A helical minibinder for a Calothrix peptidoglycan binding-like domain

The starting design was an 85-residue minibinder that laid its first and fourth helices against a peptidoglycan binding-like domain-containing protein from Calothrix.

Target sequence: MLTTAINVMPTLSIHSQGDAVMLLQKMLLYFGYLTCDRITGYYGSITDMAVRNFQTDQGLVSDGVVNDETWQSLIAKLPIPC

Starting binder sequence: SSKLERFYENMRELLVRLLEDEENPEEEAAAAVEELREAGSAEEFERRLIAFFERHPGAADPEDREQLIAQFRRAWRKYREEELQ

Here is the predicted structure of the unmutated complex.
Amino acid sequence: MLTTAINVMPTLSIHSQGDAVMLLQKMLLYFGYLTCDRITGYYGSITDMAVRNFQTDQGLVSDGVVNDETWQSLIAKLPIPC
Amino acid sequence: SSKLERFYENMRELLVRLLEDEENPEEEAAAAVEELREAGSAEEFERRLIAFFERHPGAADPEDREQLIAQFRRAWRKYREEELQ
């Protein structure tokens, strides 16, 4: 269930690093918020800008903090598996 | 209230962070955003943003600078067009 998956996702922000940041960056690239190969595993200024743009487009608080609401919105945009 | 206004506020906050080693980062970021806000086209916006990074060479590494400029230009164009609709 998407809600259950969201509940286990870490909160990410500037300077976060690791696999969850790589997942975030892949999703942002897929949705067109990142360009080129910025799948670095490090949440720098480029990732922060991409997250803020996504949050703005979704009507979320645009603060560059990937919390449960932001994860929920990201996951909701993924294609439904068949 | 608009996505374009939120973009400018987000841009200002990011620029403050990039200018953290300078004496007056909030004032310089605000001035830069006001200059960028006056751009009449995406090309002019990009040109003004390039000039900002030339005035502040320590704000971003050259490779990050190029990608930040591209992301800001793309977002600005999108939100500007949405506002005009």
């Amino acid at each position: 269930m998407l809600t259950t998956a969201i509940n286990v996702m870490p909160t990410l922000s500037i300077h976060s690093q690791g696999d969850a940041v790589m997942l975030l960056q892949k999703m942002l690239l897929y949705f067109g918020y990142l360009t080129c190969d910025r799948i670095t595993g490090y949440y720098g200024s480029i990732t922060d800008m991409a997250v803020r743009n996504f949050q703005t487009d979704q009507g979320l608080v645009s603060d560059g903090v990937v919390n449960d609401e932001t994860w929920q919105s990201l996951i909701a945009k993924l294609p439904i598996p068949c | 209230s608009s996505k374009l206004e939120r973009f400018y506020e987000n841009m200002r906050e990011l620029l403050v962070r990039l200018l953290e080693d300078e004496e007056n980062p909030e004032e310089e970021a605000a001035a830069a955003v006001e200059e960028l806000r006056e751009a009449g086209s995406a090309e002019e916006f990009e040109r003004r943003l390039i000039a900002f990074f030339e005035r502040h060479p320590g704000a971003a590494d050259p490779e990050d600078r190029e990608q930040l400029i591209a992301q800001f230009r793309r977002a600005w164009r999108k939100y500007r067009e949405e506002e005009l609709q």

Both binder helices met the helical stretch of the target from Ser45 to Asp57. Helix 1 faced target Asp48, Arg52 and Thr56 and reached the loop residues Ile14 and Ser62. Helix 4 ran from target Thr35 and Arg38, across Ile46 and Met49, to Asn53 and Asp57.

All structures and binding changes described here came from computational modelling, and none was measured. Each design was made from, and compared with, the best one so far, called the parent. Mutations always refer to the binder.

(1) The first design carried p.Tyr79His in helix 4. The tyrosine had rested against target Thr56 and Asp57 and formed hydrogen bonds with Asp57 and the backbone of Asn53. Computed binding went down sharply, and the starting design remained the parent. The model could not place the mutant reliably. Histidine is also aromatic and polar, but it probably could not reach as far as the tyrosine hydroxyl.

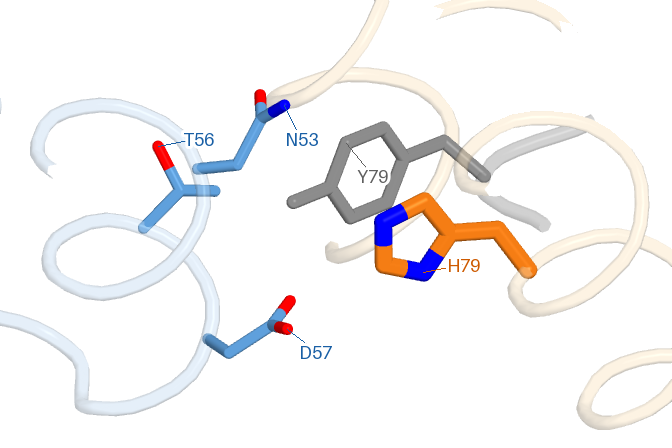
The p.Tyr79His site with target Asn53, Thr56 and Asp57, showing the old side chain in gray, the new one in orange and target residues in blue. These views use one predicted model apiece and draw its polar contacts as dashes; the description keeps to bonds found in a majority of the models.

(2) One residue earlier, p.Lys78Asp replaced a lysine that formed a salt bridge with target Asp57. The mutation was predicted to impair binding severely and was dropped. No dependable complex emerged, but reversing the charge presumably turned an attraction to Asp57 into a repulsion.

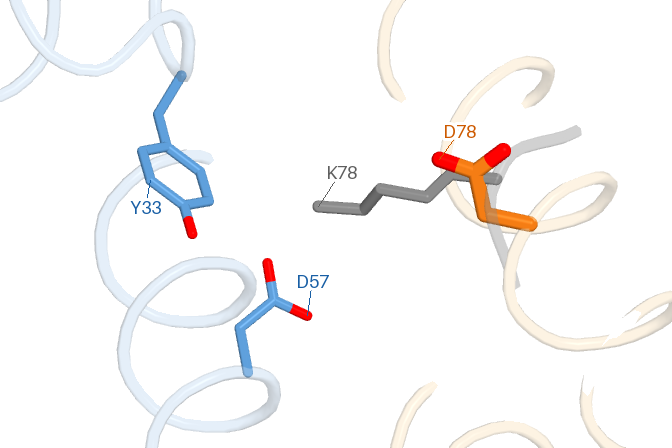
The p.Lys78Asp site with target Tyr33 and Asp57.

(3) This design combined p.Ala75Pro, at a helix 4 position that grazed target Asn53, with p.Tyr79Thr, at the tyrosine contacting Asn53, Thr56 and Asp57. It underperformed badly in silico and was discarded. Its position on the target was uncertain. Proline tends to disrupt helices and threonine is much shorter than tyrosine, so either mutation could have been responsible.

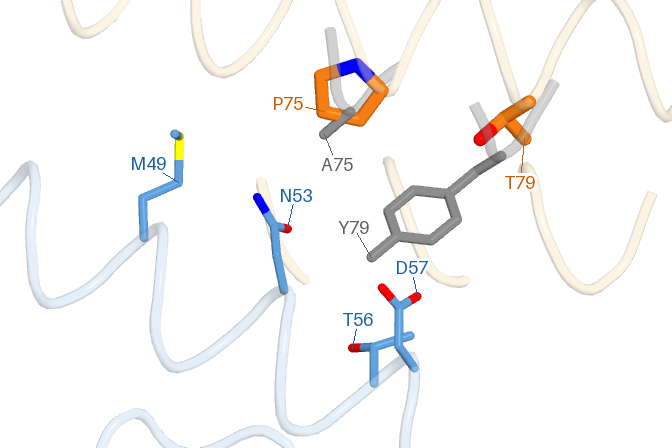
The p.Ala75Pro and p.Tyr79Thr sites with target Met49, Asn53, Thr56 and Asp57.

(4) With p.Tyr79Leu, an aliphatic side chain replaced the ring that lay against target Thr56 and Asp57. Predicted binding was far weaker, and the parent stood. Again the model found no trustworthy arrangement. Hydrophobic bulk alone seemed insufficient, since leucine cannot supply the side-chain hydrogen bonds of tyrosine.

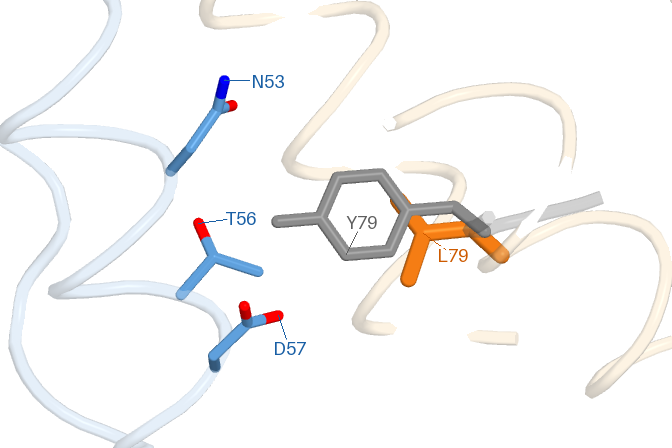
The p.Tyr79Leu site with target Asn53, Thr56 and Asp57.

(5) Two helix 4 glutamines changed together in p.Gln67Glu and p.Gln71Met. Gln67 had touched target Arg38 and Ile46, with hydrogen bonds to Arg38 and the Thr35 backbone. Gln71 had lain on target Met49 and hydrogen-bonded to the backbones of Tyr33 and Ile46. Predicted affinity increased, and this design became the parent. Glu67 kept the packing, formed a salt bridge with Arg38 and hydrogen-bonded to Thr35. Met71 settled against Ile46, Met49 and Ala50, while binder Leu68 lost contact with target Ser45. Charge pairing and a better match to a nonpolar patch were both plausible causes, but this design could not separate them.

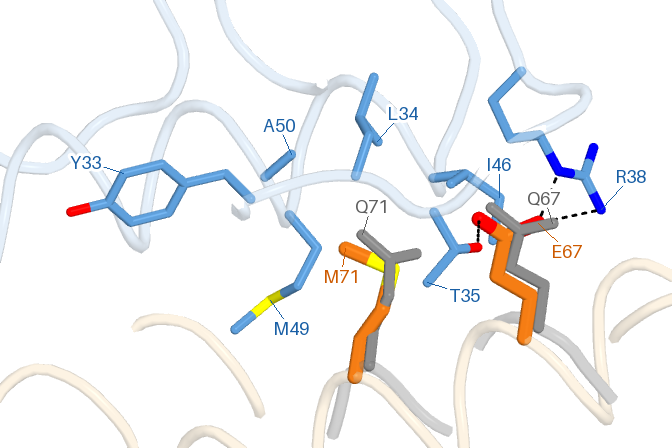
The p.Gln67Glu and p.Gln71Met sites with target residues including Thr35, Arg38, Ile46, Met49 and Ala50.

(6) In helix 1, p.Arg6Ile replaced an arginine that leaned on target Thr56. Computed binding went up, and the mutation was carried forward. Isoleucine touched the same residue, so the contacts offered no clear explanation. A compact nonpolar side chain may have suited the threonine methyl group better than a long, charged one.

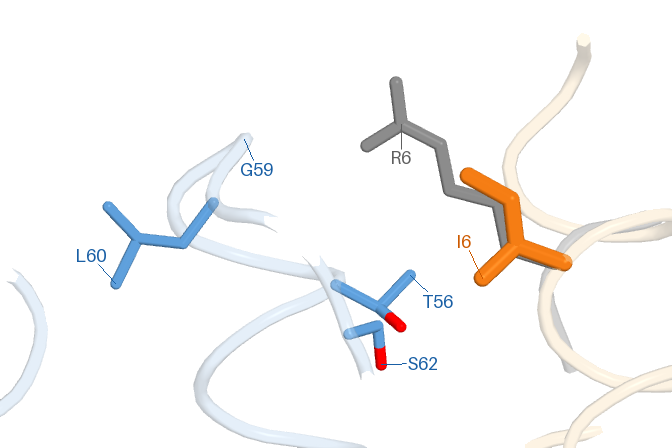
The p.Arg6Ile site with target Thr56, Gly59, Leu60 and Ser62.

(7) The mutation p.Leu19Ile altered a helix 1 residue that had no persistent contact with the target. Predicted binding was essentially unchanged, and design 6 remained the parent. Isoleucine also stayed clear of the target, consistent with a conservative exchange outside the interface.

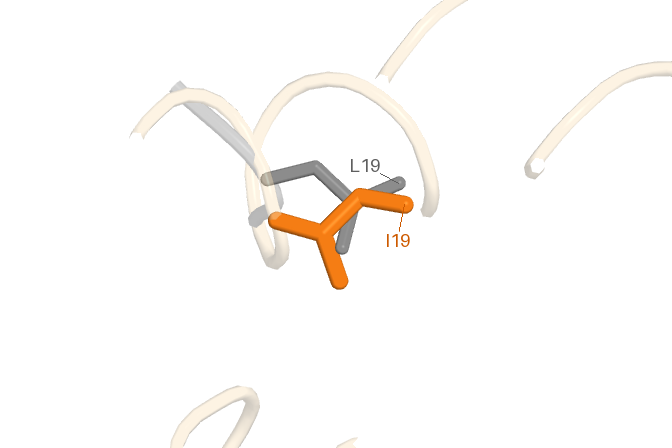
The p.Leu19Ile site, with no target residue near enough to be drawn.

(8) This design paired p.Leu14Tyr in helix 1 with p.Tyr79Asn in helix 4. Leu14 had packed against target Met49, and Tyr79 had contacted target Asn53, Thr56 and Asp57. Predicted affinity decreased steeply, and neither mutation was kept. The complex could not be modelled with confidence. Given the earlier replacements of Tyr79, its loss may have been enough, which left the effect of Tyr14 unknown.

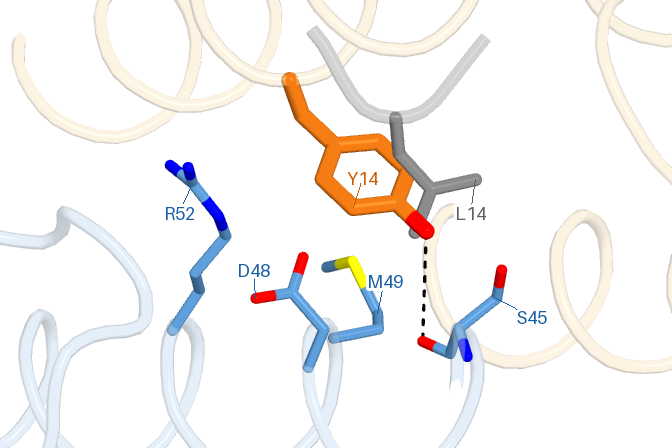
The p.Leu14Tyr site with target Ser45, Asp48, Met49 and Arg52.

(9) In p.Phe72Asn, a small polar residue replaced a helix 4 ring that rested on target Met49. The design outperformed its parent in silico and took its place. Asn72 only brushed Met49, and binder Phe7 also lost its packing against that residue. These losses did not explain the gain, although removing the ring may have eased crowding around Met49.

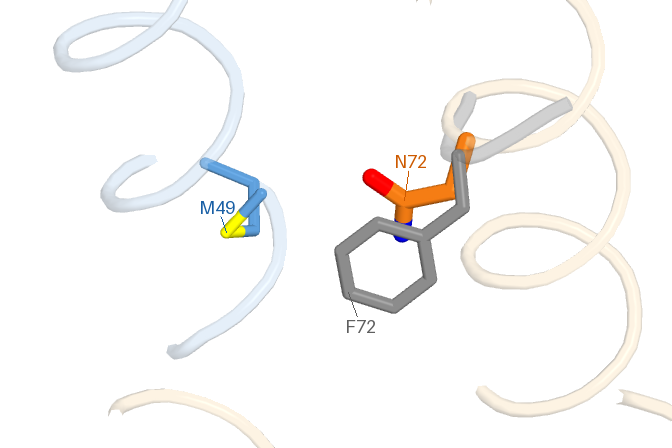
The p.Phe72Asn site with target Met49.

(10) The mutation p.Leu18Asn changed a helix 1 leucine that lay just within reach of target Ser45. Predicted binding was weaker, so design 9 remained the parent. Asn18 made no lasting target contact. Binder Leu14 shifted from target Met49 to Arg52, and binder Glu63 and Tyr79 lost backbone-mediated hydrogen bonds to target Arg38 and Asn53, respectively. Binder Glu67 regained a salt bridge with Arg38, absent from the parent's model, but approached target Asp37. Such scattered changes suggested that Leu18 helped position the binder's helices.

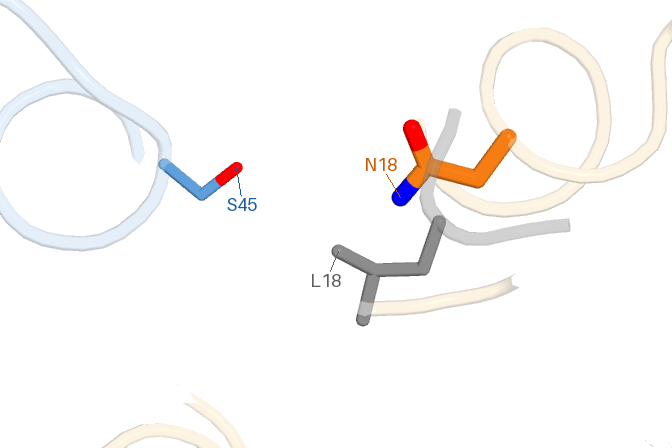
The p.Leu18Asn site with target Ser45.

(11) Next came p.Leu18Met with p.Glu67Asp. Leu18 had grazed target Ser45, and Glu67 had packed against target Arg38 and Ile46. Computed binding went down, and the pair was dropped. Met18 still skimmed Ser45, which binder Leu68 now touched. The shorter Asp67 formed a salt bridge with Arg38, but it lost Ile46 and sat near the like charge of target Asp37. Those changes could have cost more than the bridge returned, though Met18 may also have contributed.

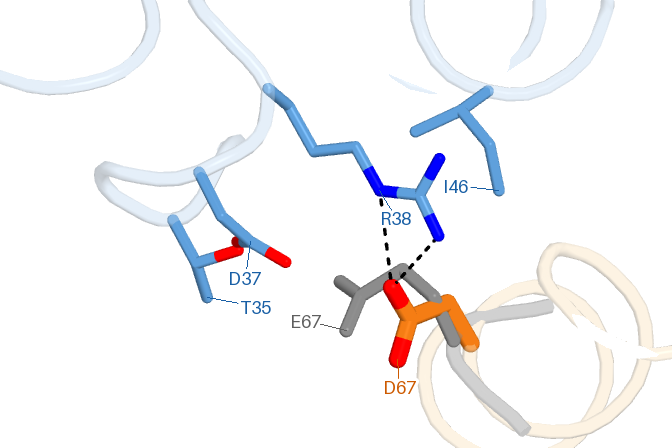
The p.Glu67Asp site with target Thr35, Asp37, Arg38 and Ile46.

(12) With p.Glu67Met, an uncharged side chain replaced the glutamate lying across target Arg38 and Ile46. Predicted affinity held about level, and the parent was retained. Met67 packed against both residues, while binder Met71 lost contact with Ile46. Reach and packing therefore appeared to matter more than negative charge at position 67.

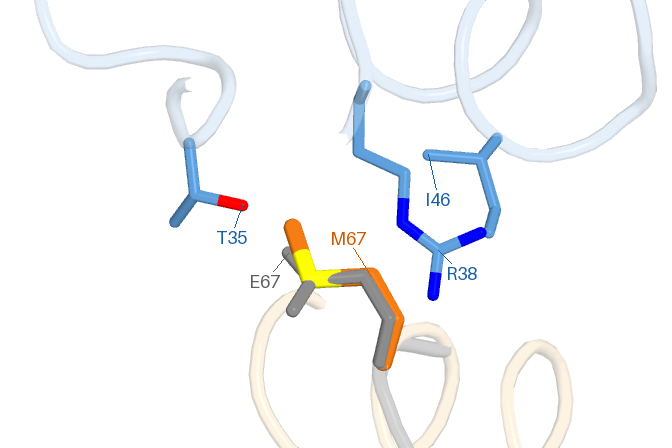
The p.Glu67Met site with target Thr35, Arg38 and Ile46.

(13) This design joined p.Phe7Glu, at a helix 1 residue in marginal contact with target Asn53, to p.Leu68Tyr, at a helix 4 residue resting on target Ile46. It performed much like the parent in silico and was not adopted. Glu7 hydrogen-bonded to Asn53, Tyr68 covered Ser45 and Ile46, and binder Glu67 gained hydrogen bonds and packing with target Thr35. However, binder Met71 left Ile46, and binder Tyr79 lost its bond to the Asn53 backbone. The gains and losses may have cancelled.

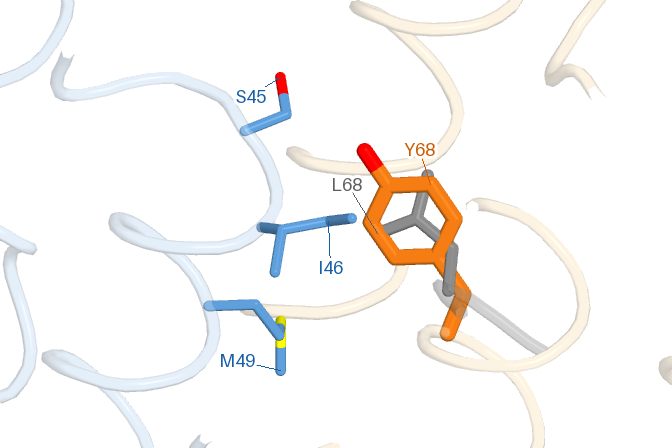
The p.Leu68Tyr site with target Ser45, Ile46 and Met49.

(14) In helix 1, p.Asn10Val replaced an asparagine that packed against target Arg52 and hydrogen-bonded to both Arg52 and Ser62. Predicted binding was much weaker, and the mutation was discarded. The model gave no reliable placement. Valine is close to asparagine in size but cannot form side-chain hydrogen bonds, which probably accounted for the loss.

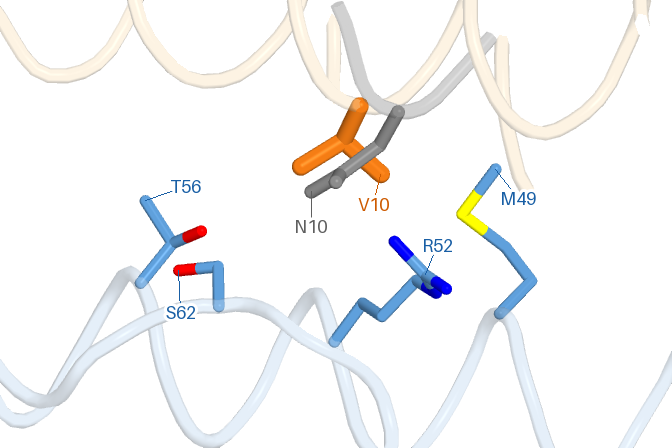
The p.Asn10Val site with target Met49, Arg52, Thr56 and Ser62.

(15) The mutation p.Asn10Thr put a hydroxyl-bearing residue in place of the same amide bonded to target Arg52 and Ser62. It was predicted to impair binding greatly and was not kept. Thr10 packed against target Met49 and Arg52 but made neither hydrogen bond. Binder Phe7 returned to Met49, and binder Glu67 touched target Cys36 and formed a salt bridge with Arg38, yet these did not compensate. Together with the valine result, this suggested that the site needed the reach and bonding geometry of the amide.

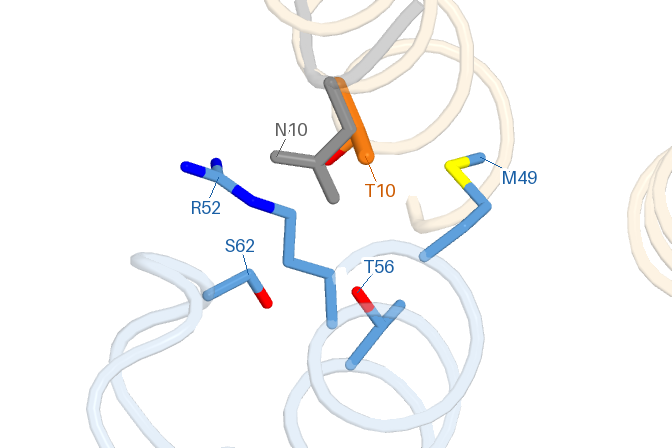
The p.Asn10Thr site with target Met49, Arg52, Thr56 and Ser62.

(16) The mutation p.Leu18Ala shortened the leucine that lightly touched target Ser45. Predicted affinity decreased, and the parent stayed in place. Ala18 had no stable target contact. Because alanine favors helices, lost side-chain bulk was a likelier cause than poor helix formation. As with asparagine, the leucine may have been missed for its support of the binder's own packing.

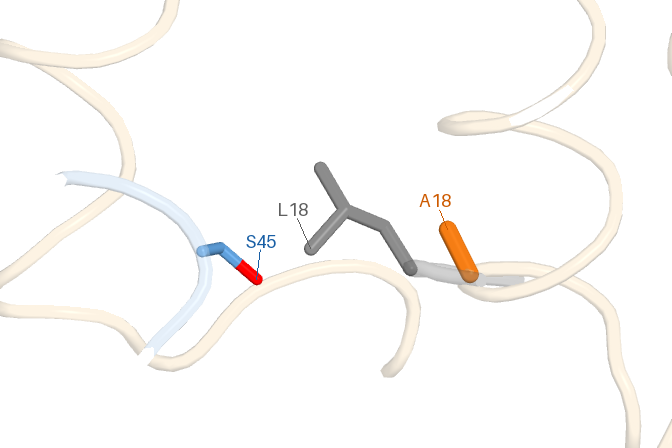
The p.Leu18Ala site with target Ser45.

The best design overall was design 9, which carried p.Arg6Ile, p.Gln67Glu, p.Gln71Met and p.Phe72Asn. Its interface was modelled with confidence, and its predicted binding was far stronger than that of the starting design.

Final binder sequence: SSKLEIFYENMRELLVRLLEDEENPEEEAAAAVEELREAGSAEEFERRLIAFFERHPGAADPEDREELIAMNRRAWRKYREEELQ

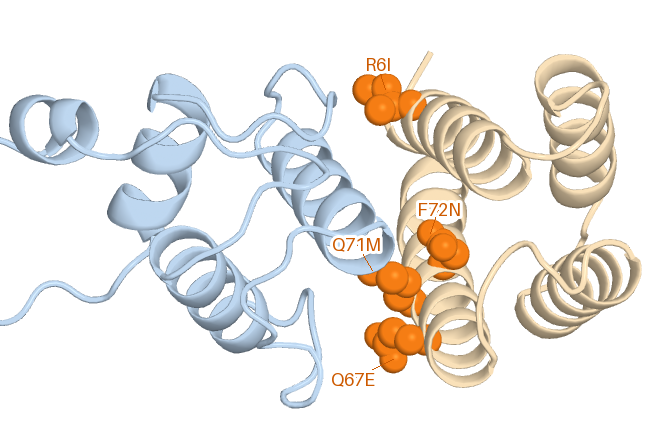
The whole final complex, with the target in pale blue, the binder in pale orange and the side chains that differ from the start as orange spheres.

Against this target, the predictions favored a binder with specific polar anchors flanking a nonpolar patch. The anchors were an asparagine at binder position 10 for target Arg52 and Ser62, a lysine at 78 for Asp57, and a tyrosine at 79 for Asn53, Thr56 and Asp57. Binder Glu13, Arg17 and Asp64 formed salt bridges with target Arg52, Asp48 and Arg38, respectively, but were never varied.

For packing, the predictions favored isoleucine at binder position 6 against target Thr56, and a long side chain at 67, glutamate or methionine, across Arg38 and Ile46. Methionine at 71 covered target Ile46, Met49 and Ala50, although its benefit was never isolated. Asparagine was preferred to phenylalanine at 72, and leucine was preferred at 18 despite its slight contact with the target. The changes to avoid, by these predictions, were losing the amide at 10, placing an acid at 78, replacing Tyr79 and shrinking Leu18. Proline within helix 4 and a short acid near target Asp37 were also suspect, though each appeared only alongside another mutation.